# Designing an antibody Fv against ribonuclease VapC

The target was ribonuclease VapC: MYLVDTNVFLEILLDQENADNAERFLRETPPSELAVSDFSVYSIGIILFKQKKHGVFREFVEDVLLRGGLSLLRLTPFDFESLVEASRKFHLDFDDAYQYTLARKYGLRIVSYDLDFDATDICRVTPLQAMR

The starting Fv, with each chain numbered sequentially rather than by an antibody scheme: VH: QVQLTESGPGLVAPSQSLSITCTVSGFYFTFAAIHWVRQPPGKGLEWLVVIRSDGSESYNSALKSRLSISKDNSKSQVFLKMNSLQTDDTAMYYCARRKTMAYWGQGTTLTVSS VL: DIELTQSPATLSVTPGDSVSLSCRASQSVSKKLHWYQQKSHESPRLLIKYASTLESGIPSRFSGSGSGTDFTLSINSVETEDFGMYFCQQNEDEPYTFGGGTKLEIK

Predicted starting complex, target first:
Amino acid sequence: MYLVDTNVFLEILLDQENADNAERFLRETPPSELAVSDFSVYSIGIILFKQKKHGVFREFVEDVLLRGGLSLLRLTPFDFESLVEASRKFHLDFDDAYQYTLARKYGLRIVSYDLDFDATDICRVTPLQAMR
Amino acid sequence: QVQLTESGPGLVAPSQSLSITCTVSGFYFTFAAIHWVRQPPGKGLEWLVVIRSDGSESYNSALKSRLSISKDNSKSQVFLKMNSLQTDDTAMYYCARRKTMAYWGQGTTLTVSS
Amino acid sequence: DIELTQSPATLSVTPGDSVSLSCRASQSVSKKLHWYQQKSHESPRLLIKYASTLESGIPSRFSGSGSGTDFTLSINSVETEDFGMYFCQQNEDEPYTFGGGTKLEIK
Repeated sequence: MYLVDTNVFLEILLDQENADNAERFLRETPPSELAVSDFSVYSIGIILFKQKKHGVFREFVEDVLLRGGLSLLRLTPFDFESLVEASRKFHLDFDDAYQYTLARKYGLRIVSYDLDFDATDICRVTPLQAMR
Repeated sequence: QVQLTESGPGLVAPSQSLSITCTVSGFYFTFAAIHWVRQPPGKGLEWLVVIRSDGSESYNSALKSRLSISKDNSKSQVFLKMNSLQTDDTAMYYCARRKTMAYWGQGTTLTVSS
Repeated sequence: DIELTQSPATLSVTPGDSVSLSCRASQSVSKKLHWYQQKSHESPRLLIKYASTLESGIPSRFSGSGSGTDFTLSINSVETEDFGMYFCQQNEDEPYTFGGGTKLEIK
């Protein structure tokens, strides 16, 4: 089961270099194997609204979260000490420390293009690697 | 699952205008760039135009005066218009999706003949 | 416009042979060089993106290399389904351009 990192969605939503592989991964992987964090959704919202891409955000919510059926996961206040510890131990910024802590809490692998996760004990794969 | 389908008039007289439609079905219509590319019979591929998720457009400068592109997000359609058609505009017209054109339609043939 | 020159124009091979197709750009396209296959009466199919990245679902016998102006598509042990046209394409600079193609045909 995979936690899909923010940058994987942004590749698709902003039509970046890896958009086609990222989109294929989300489309071909059963929704029961995919999760997204609340933090990723809010981060995507902030980025898209700054770029005046409100319609793209609406489509993301409708197609990925509502119709796509990905699990939406979050941390609670009881998890934030672990987040702080992860940030210090692995030199992760808040965004990556949140995703790491969430993945550890739920026993998830991370699908991400962010190499910073390679400094951790969690198994990171790209969308292409996750598709075999 | 992601599928592109072109539709157009097939046969058009010289000096007339072309209007062809790319219909996109699948997961993410509004996030993807849509290109138009043509291929004259027995010849290579020529990039014509792109419309991007934010509505920005880029044109092949050699054809820019004759081309326009638009989209209708509610119908998941992209429209190509080309004016002042000549016989050398006879080609297969494809739409393609993504910056790297990972997804192509089957194409629609345009013949410009009297 | 950036001109892409493909060579050879035609390559006749027997199934099982390994081949290399060349694409040369008139100026640097960095790694923004992509390879497509087109079989008779079909649409182009993306094989390799960004010079060397294999598109998902493409057999591993296909590989790409190069950067700047000189690029190569390699097919290890050609299969009968591989015969057709191969095009390179650049999207470093507008207008985006395609090479003239290499025809891979059965000997």

Every structure and binding effect described here was predicted by computer, and none was measured.

## Heavy CDR1 and the target helices

The first variant, heavy Y28W with heavy T30K, was likely an improvement in predicted binding. Heavy Y28 had rested against target E23 and V64, and the larger tryptophan kept both while reaching target I12 and L26. Heavy T30 had leaned on target E59. Lysine kept that contact and added a salt bridge to target D63, although it also brought its charge near target R67. Nearby, heavy F31 lost touch with target I12.

More buried hydrophobic surface and a new charge pair were both plausible reasons for the gain, but the swaps came together, so neither could take the credit alone. Both entered the running best.

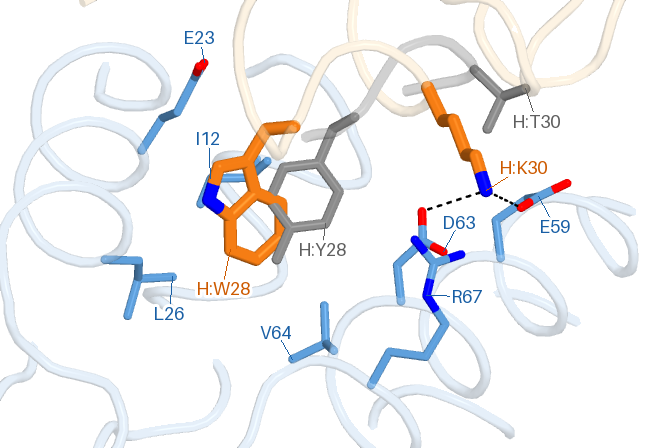
Heavy Y28W and T30K near target I12, E23, L26, E59, D63, V64 and R67, with old side chains in gray, new ones in orange and target residues in blue. Each close-up shows one of several predicted models, with close polar atoms joined by dashes; the text follows the consensus of the predictions, so the two can differ.

In the heavy K30R mutant, predicted target binding was diminished. Arginine formed salt bridges with target E62 and D63 and still sat near target R67, but it gave up the close fit that lysine had against target E59 and D63. That fit may have been worth more than an extra salt bridge, which has to repay the cost of stripping water from its charges. Lysine stayed.

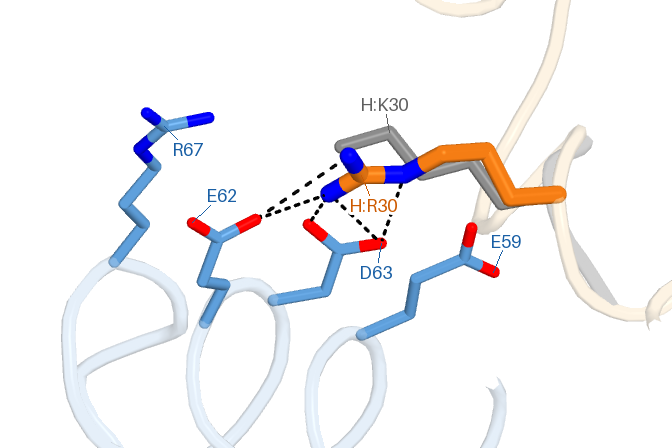
Heavy K30R beside target E59, E62, D63 and R67.

Judged against the running best, heavy F27L conferred no real change in predicted binding. The phenylalanine had lain against target D63, whereas leucine found no lasting partner, and a hydrogen bond from light T53 to target E17 also disappeared. Apparently neither contact carried much weight at this stage. The swap was not kept.

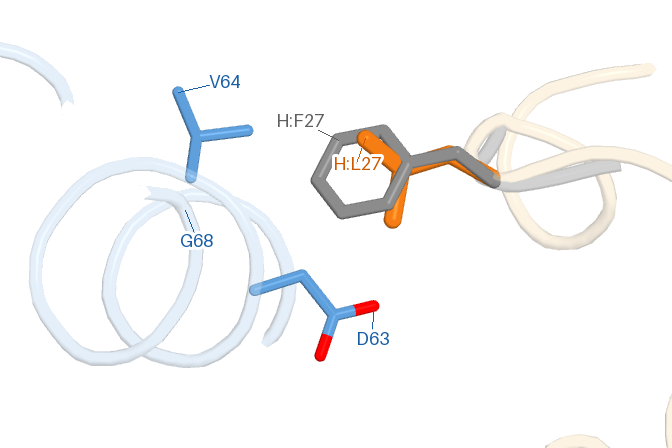
Heavy F27L with target D63, V64 and G68.

## The heavy chain around target D15

For heavy K99T, in CDR3, the computed call was no difference. Heavy K99 had hydrogen-bonded to target D15 through its own backbone, so that bond survived the change of side chain. Threonine added a side-chain bond to the same aspartate, and the backbone of heavy A33 gained one too. Such bonds often just replace bonds to water, which could explain the flat result. The running best kept its lysine.

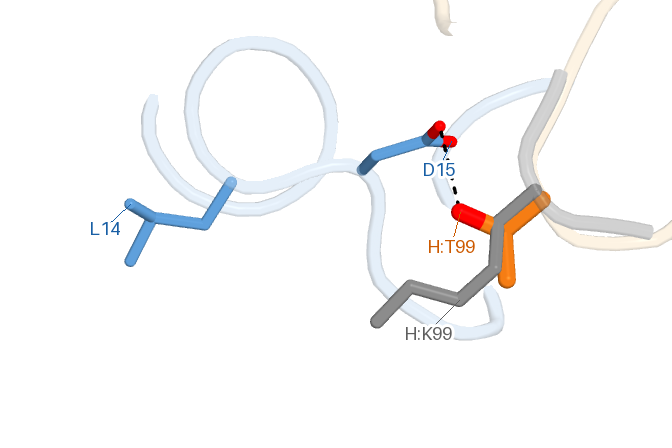
Heavy K99T next to target L14 and D15.

With heavy A33R, the modelled binder appeared to hold the target far less tightly. This CDR1 alanine had only grazed target D15. Arginine near an aspartate can look attractive on paper, but the variant could not be placed reliably on the target, leaving no new contacts to interpret. One reasonable inference was that the site lacked room for a long side chain. The swap was dropped.

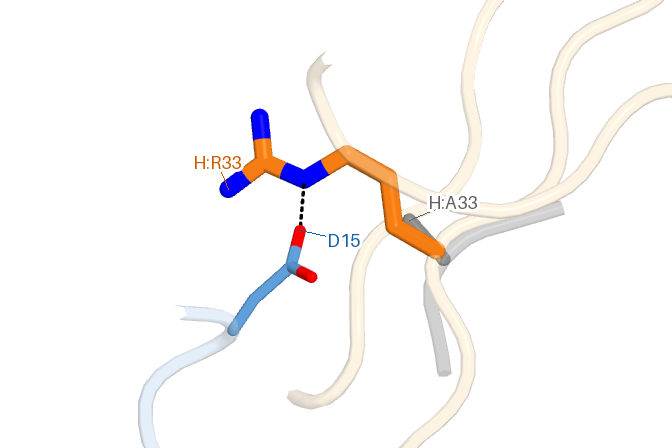
Heavy A33R and target D15.

Pairing heavy F27Y with heavy A33L was likely a major setback for predicted binding. Beforehand, heavy F27 had met target D63 and heavy A33 had brushed target D15; afterwards, the complex again had no trustworthy geometry. Since both a charged and a hydrophobic replacement for heavy A33 had now accompanied a large loss, bulk was the natural suspect. The new hydroxyl at heavy position 27 was never tested alone, however, and could have contributed. Neither swap was retained.

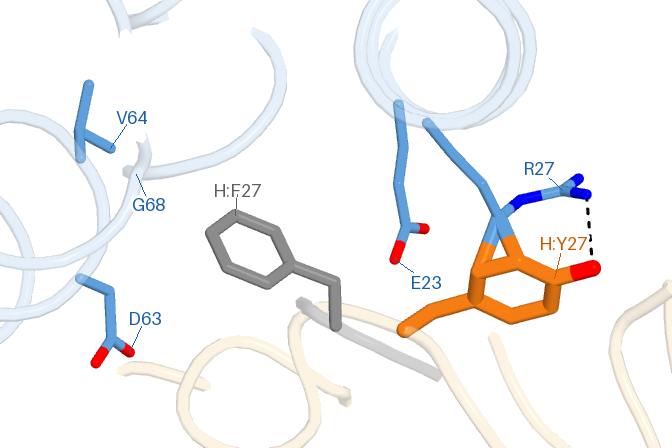
Heavy F27Y among target E23, R27, D63, V64 and G68.

## Light CDR2

In the light S56L mutant, predicted target binding was preserved at about the same level. Serine had made only glancing contact with target N21 and R24, while leucine settled against target R24, L128 and M131. Elsewhere, heavy R98 lost its salt bridge to target D20, and light K49 and T53 lost their hydrogen bonds to target E17. The added nonpolar contact may simply have offset the polar losses. Serine remained.

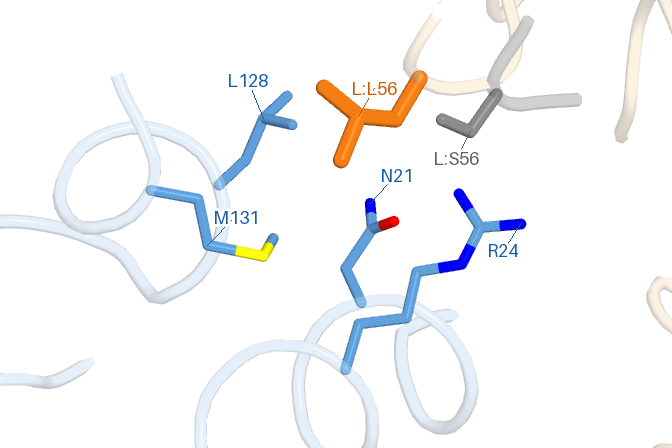
Light S56L near target N21, R24, L128 and M131.

Compared with the running best, light Y50W brought essentially no change in predicted binding. Either ring lay against target E17, and the only addition was a hydrogen bond from light S56 to target R24. Unlike the tryptophan at heavy position 28, this one reached no new hydrophobic neighbours, so its extra surface presumably had little to do. It was not carried forward.

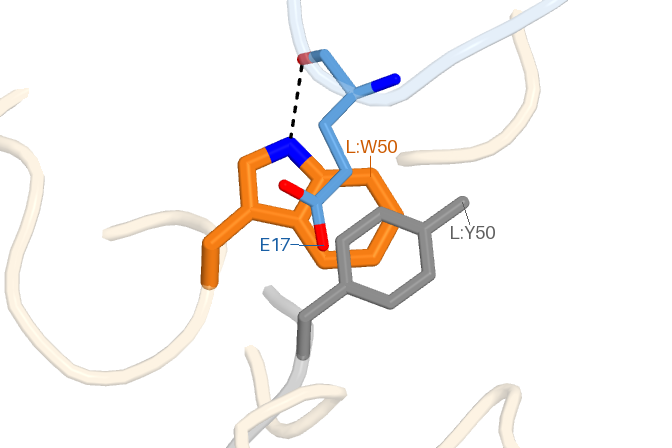
Light Y50W beside target E17.

## Heavy CDR3 opposite target D20 and E23

For heavy R97Y, the computed call was better. Arginine had formed a salt bridge with target E23, whereas tyrosine both hydrogen-bonded to that helix residue and lay against it. Around the swap, heavy F31 regained target I12, heavy R98 bonded to the backbone of that isoleucine, and the backbone of heavy A33 bonded to target D15. The links from heavy R98 to target D20 and from light T53 to target E17 were lost.

An acidic target residue evidently did not need every neighbour to be basic. A rigid ring tipped with a hydroxyl probably fitted this spot better, and it may also have eased the crowding of positive charge beside heavy R98 and K99. Heavy Y97 joined the running best.

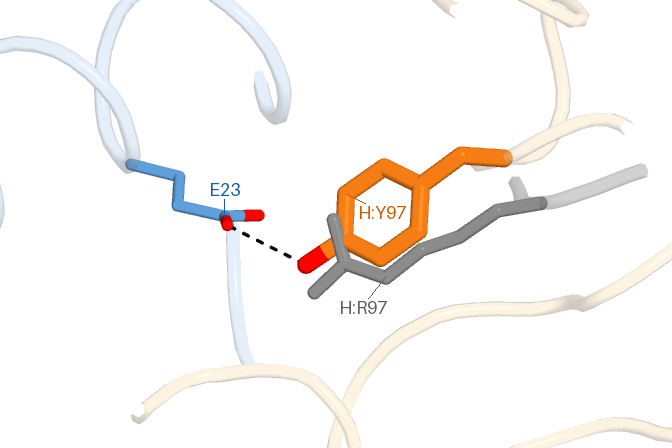
Heavy R97Y with target E23.

With heavy A102S, the binder was predicted to grip the target more tightly. Alanine had merely sat against target D20, offering a methyl group to a charged residue. Serine made a hydrogen bond to it, and heavy T100 gained one as well. Light K49 lost its salt bridge to the same aspartate, and the recent contacts of heavy F31 with target I12 and heavy A33 with target D15 went away. Well-placed hydroxyls around target D20 seemed to outweigh those losses, and the swap was kept.

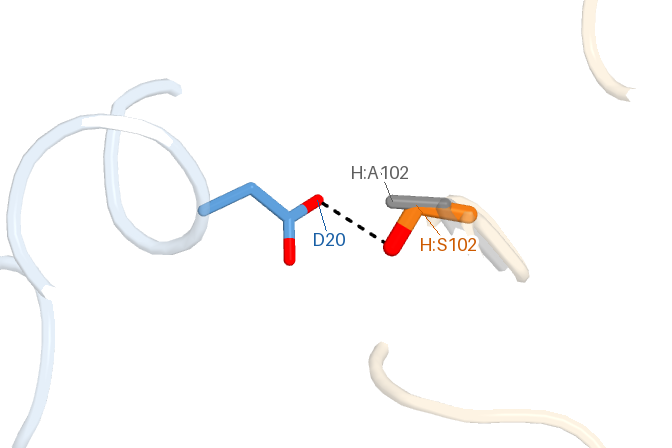
Heavy A102S next to target D20.

## The aromatic side chains at heavy 31, heavy 97 and light 50

Heavy F31L, in CDR1, was likely a severe setback, going by the predictions. The phenylalanine had nestled among target L13, E59, F60 and V64, spanning helical segments far apart in sequence. Leucine held on to target L13 and E59 but no longer reached F60 or V64, and heavy K30 shifted its close contact from target D63 to E59. Hydrophobicity alone was apparently not enough here, and the patch seemed to need the reach and flat face of the ring. Phenylalanine stayed.

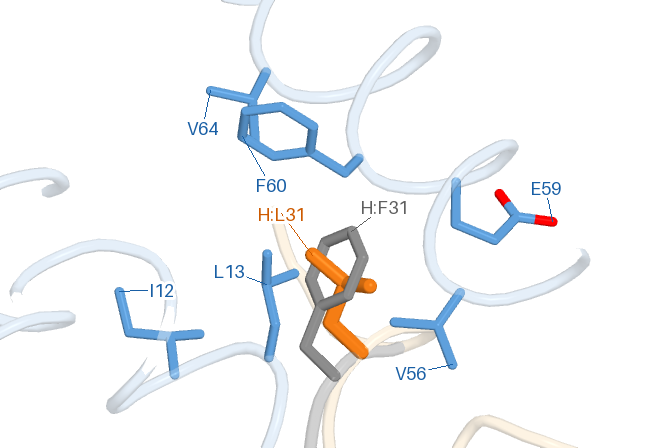
Heavy F31L among target I12, L13, V56, E59, F60 and V64.

In the double mutant of heavy Y97F and light Y50F, predicted target binding was sharply diminished. Without its hydroxyl, heavy F97 lost the hydrogen bond to target E23 and only skimmed that residue and target D20. Heavy F27 also let go of target D63, heavy F31 of target V64, and heavy R98 of the target I12 backbone. Light F50 met target E17 just as tyrosine had. The contacts therefore pointed toward the heavy swap, though this variant could not separate the two. Both were discarded.

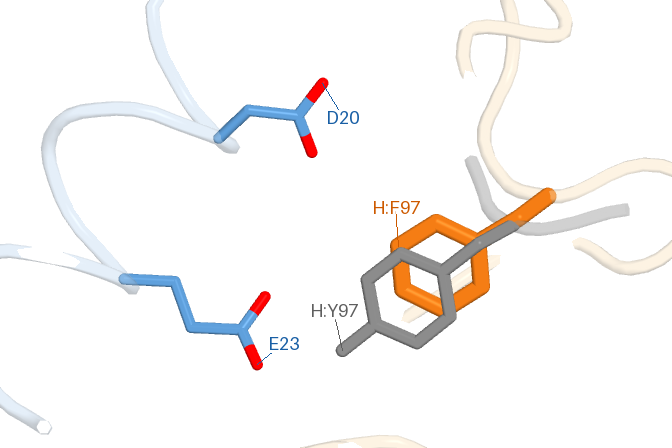
Heavy Y97F near target D20 and E23.

Judged against the running best, the reversion heavy Y97R conferred much weaker predicted binding. The salt bridge to target E23 returned in place of the ring contact and hydrogen bond, and heavy W28 picked up target F9. Meanwhile heavy F31 lost target V64, heavy R98 lost its bond to the target I12 backbone, and heavy T100 lost its bond to target D20. Taken together, the variants at this position suggested that ring and hydroxyl worked jointly, perhaps also by holding neighbouring residues in place. Tyrosine was retained.

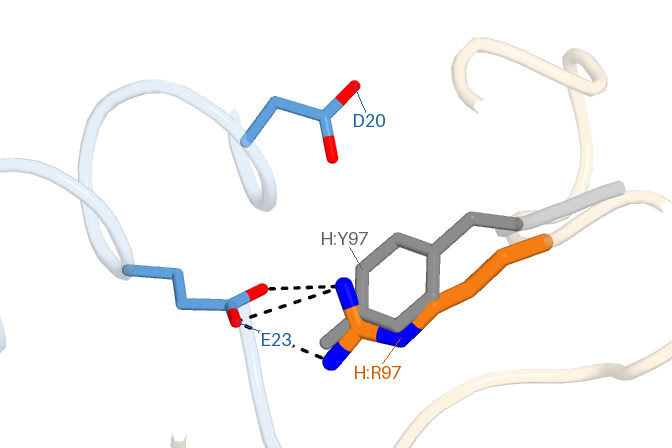
Heavy Y97R with target D20 and E23.

## CDR positions outside the direct contacts

For heavy M101F, in CDR3, the computed call was better. Neither methionine nor phenylalanine made sustained contact with the target. Heavy K99 traded its backbone-mediated bond to target D15 for a bond to that residue's own backbone, and heavy R98 lost its bond to the target I12 backbone, which was evidently dispensable. These contacts did not explain the gain, and better internal support for the loop was only a guess. Heavy F101 became part of the running best.

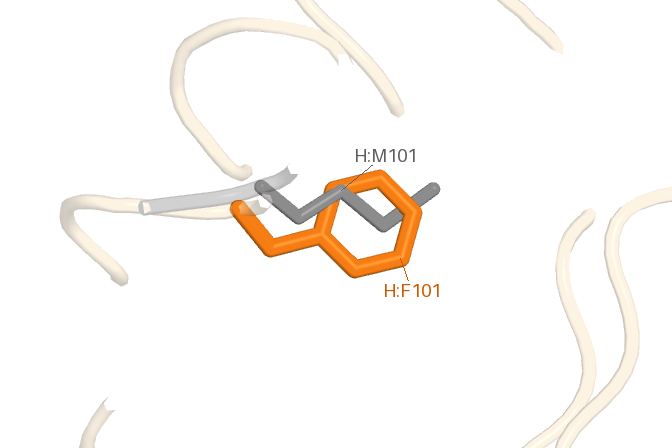
Heavy M101F, with no target residue close enough to draw.

With heavy E57T, in CDR2, the modelled binder appeared to bind about as tightly as before. Neither side chain engaged the target, and no contacts changed elsewhere. The glutamate was probably too far from the target's acidic residues for its charge to matter. The swap was left out.

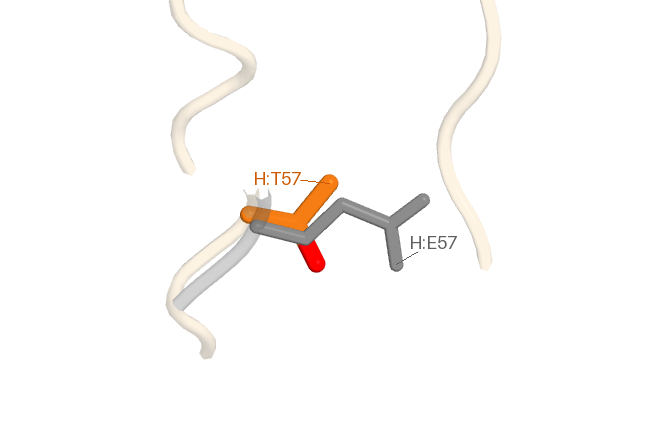
Heavy E57T, with no target residue within drawing range.

Heavy A32V together with light N91S was likely an improvement in predicted binding. Heavy A32, in CDR1, had no lasting target contact, and valine just reached target E23. Light position 91, in CDR3, had no steady target partner with either side chain. Heavy F31 gained contact with target D63, while heavy D54 lost its salt bridge to target K53 and heavy K99 lost its bond to the target D15 backbone. A subtle resettling of the loops was possible, but the contacts offered no clear explanation and neither swap was tested alone. Both were kept.

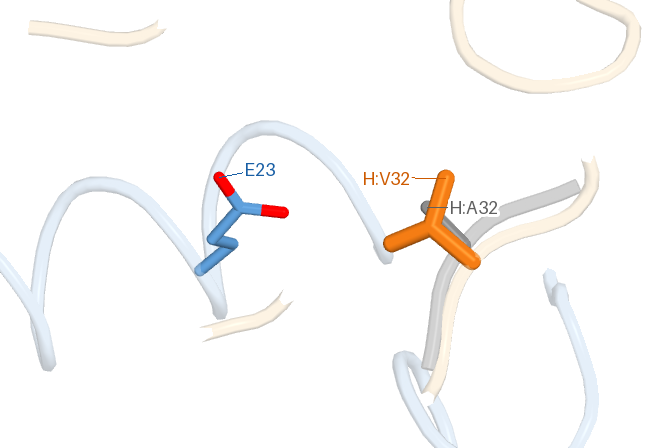
Heavy A32V beside target E23.

## The whole interface

The best design overall carried heavy Y28W, T30K, A32V, R97Y, M101F and A102S, plus light N91S. It was predicted to bind far better than the starting Fv, and its interface was modelled with confidence.

Its sequence was: VH: QVQLTESGPGLVAPSQSLSITCTVSGFWFKFVAIHWVRQPPGKGLEWLVVIRSDGSESYNSALKSRLSISKDNSKSQVFLKMNSLQTDDTAMYYCAYRKTFSYWGQGTTLTVSS VL: DIELTQSPATLSVTPGDSVSLSCRASQSVSKKLHWYQQKSHESPRLLIKYASTLESGIPSRFSGSGSGTDFTLSINSVETEDFGMYFCQQSEDEPYTFGGGTKLEIK

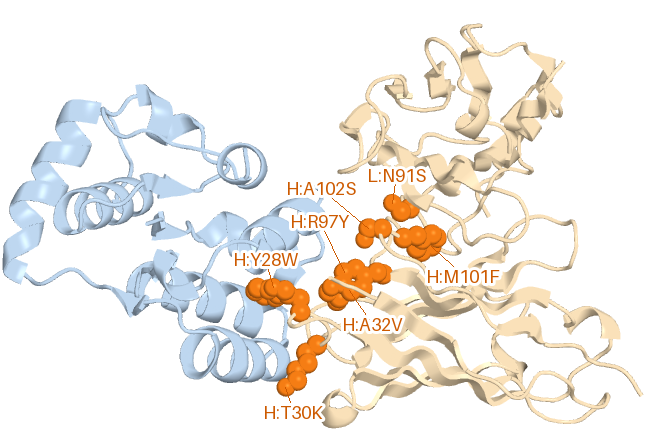
The whole final complex, with the target in pale blue, the binder in pale orange and side chains that differ from the start as orange spheres.

The predictions favored an interface carried mainly by heavy CDR1 and CDR3. In CDR1, that meant large aromatics on the hydrophobic parts of the target helices: heavy W28 against target I12, L26 and V64, and heavy F31 against target L13, F60 and V64. Between them, lysine was preferred to arginine at heavy position 30, where it lay along target E59 and paired with D63.

In CDR3, the predictions favored hydroxyls facing the target's acidic residues, with heavy Y97 on target E23 and heavy T100 and S102 on target D20. Heavy R98, which was never varied, supplied salt bridges to target D15, D20 and E23. Behind these contacts, heavy F101 and the pairing of heavy V32 with light S91 were favored for less obvious reasons. Light CDR2 tolerated larger side chains at positions 50 and 56 without gaining from them.

The changes to avoid, by the same predictions, were trading heavy F31 for leucine, returning heavy Y97 to arginine and, less certainly, removing that tyrosine's hydroxyl. Heavy position 33 was best left small. Although this face of VapC was rich in acidic residues, every swap to arginine lowered predicted binding, so close fit and well-placed hydrogen bonds looked like better guides than charge alone.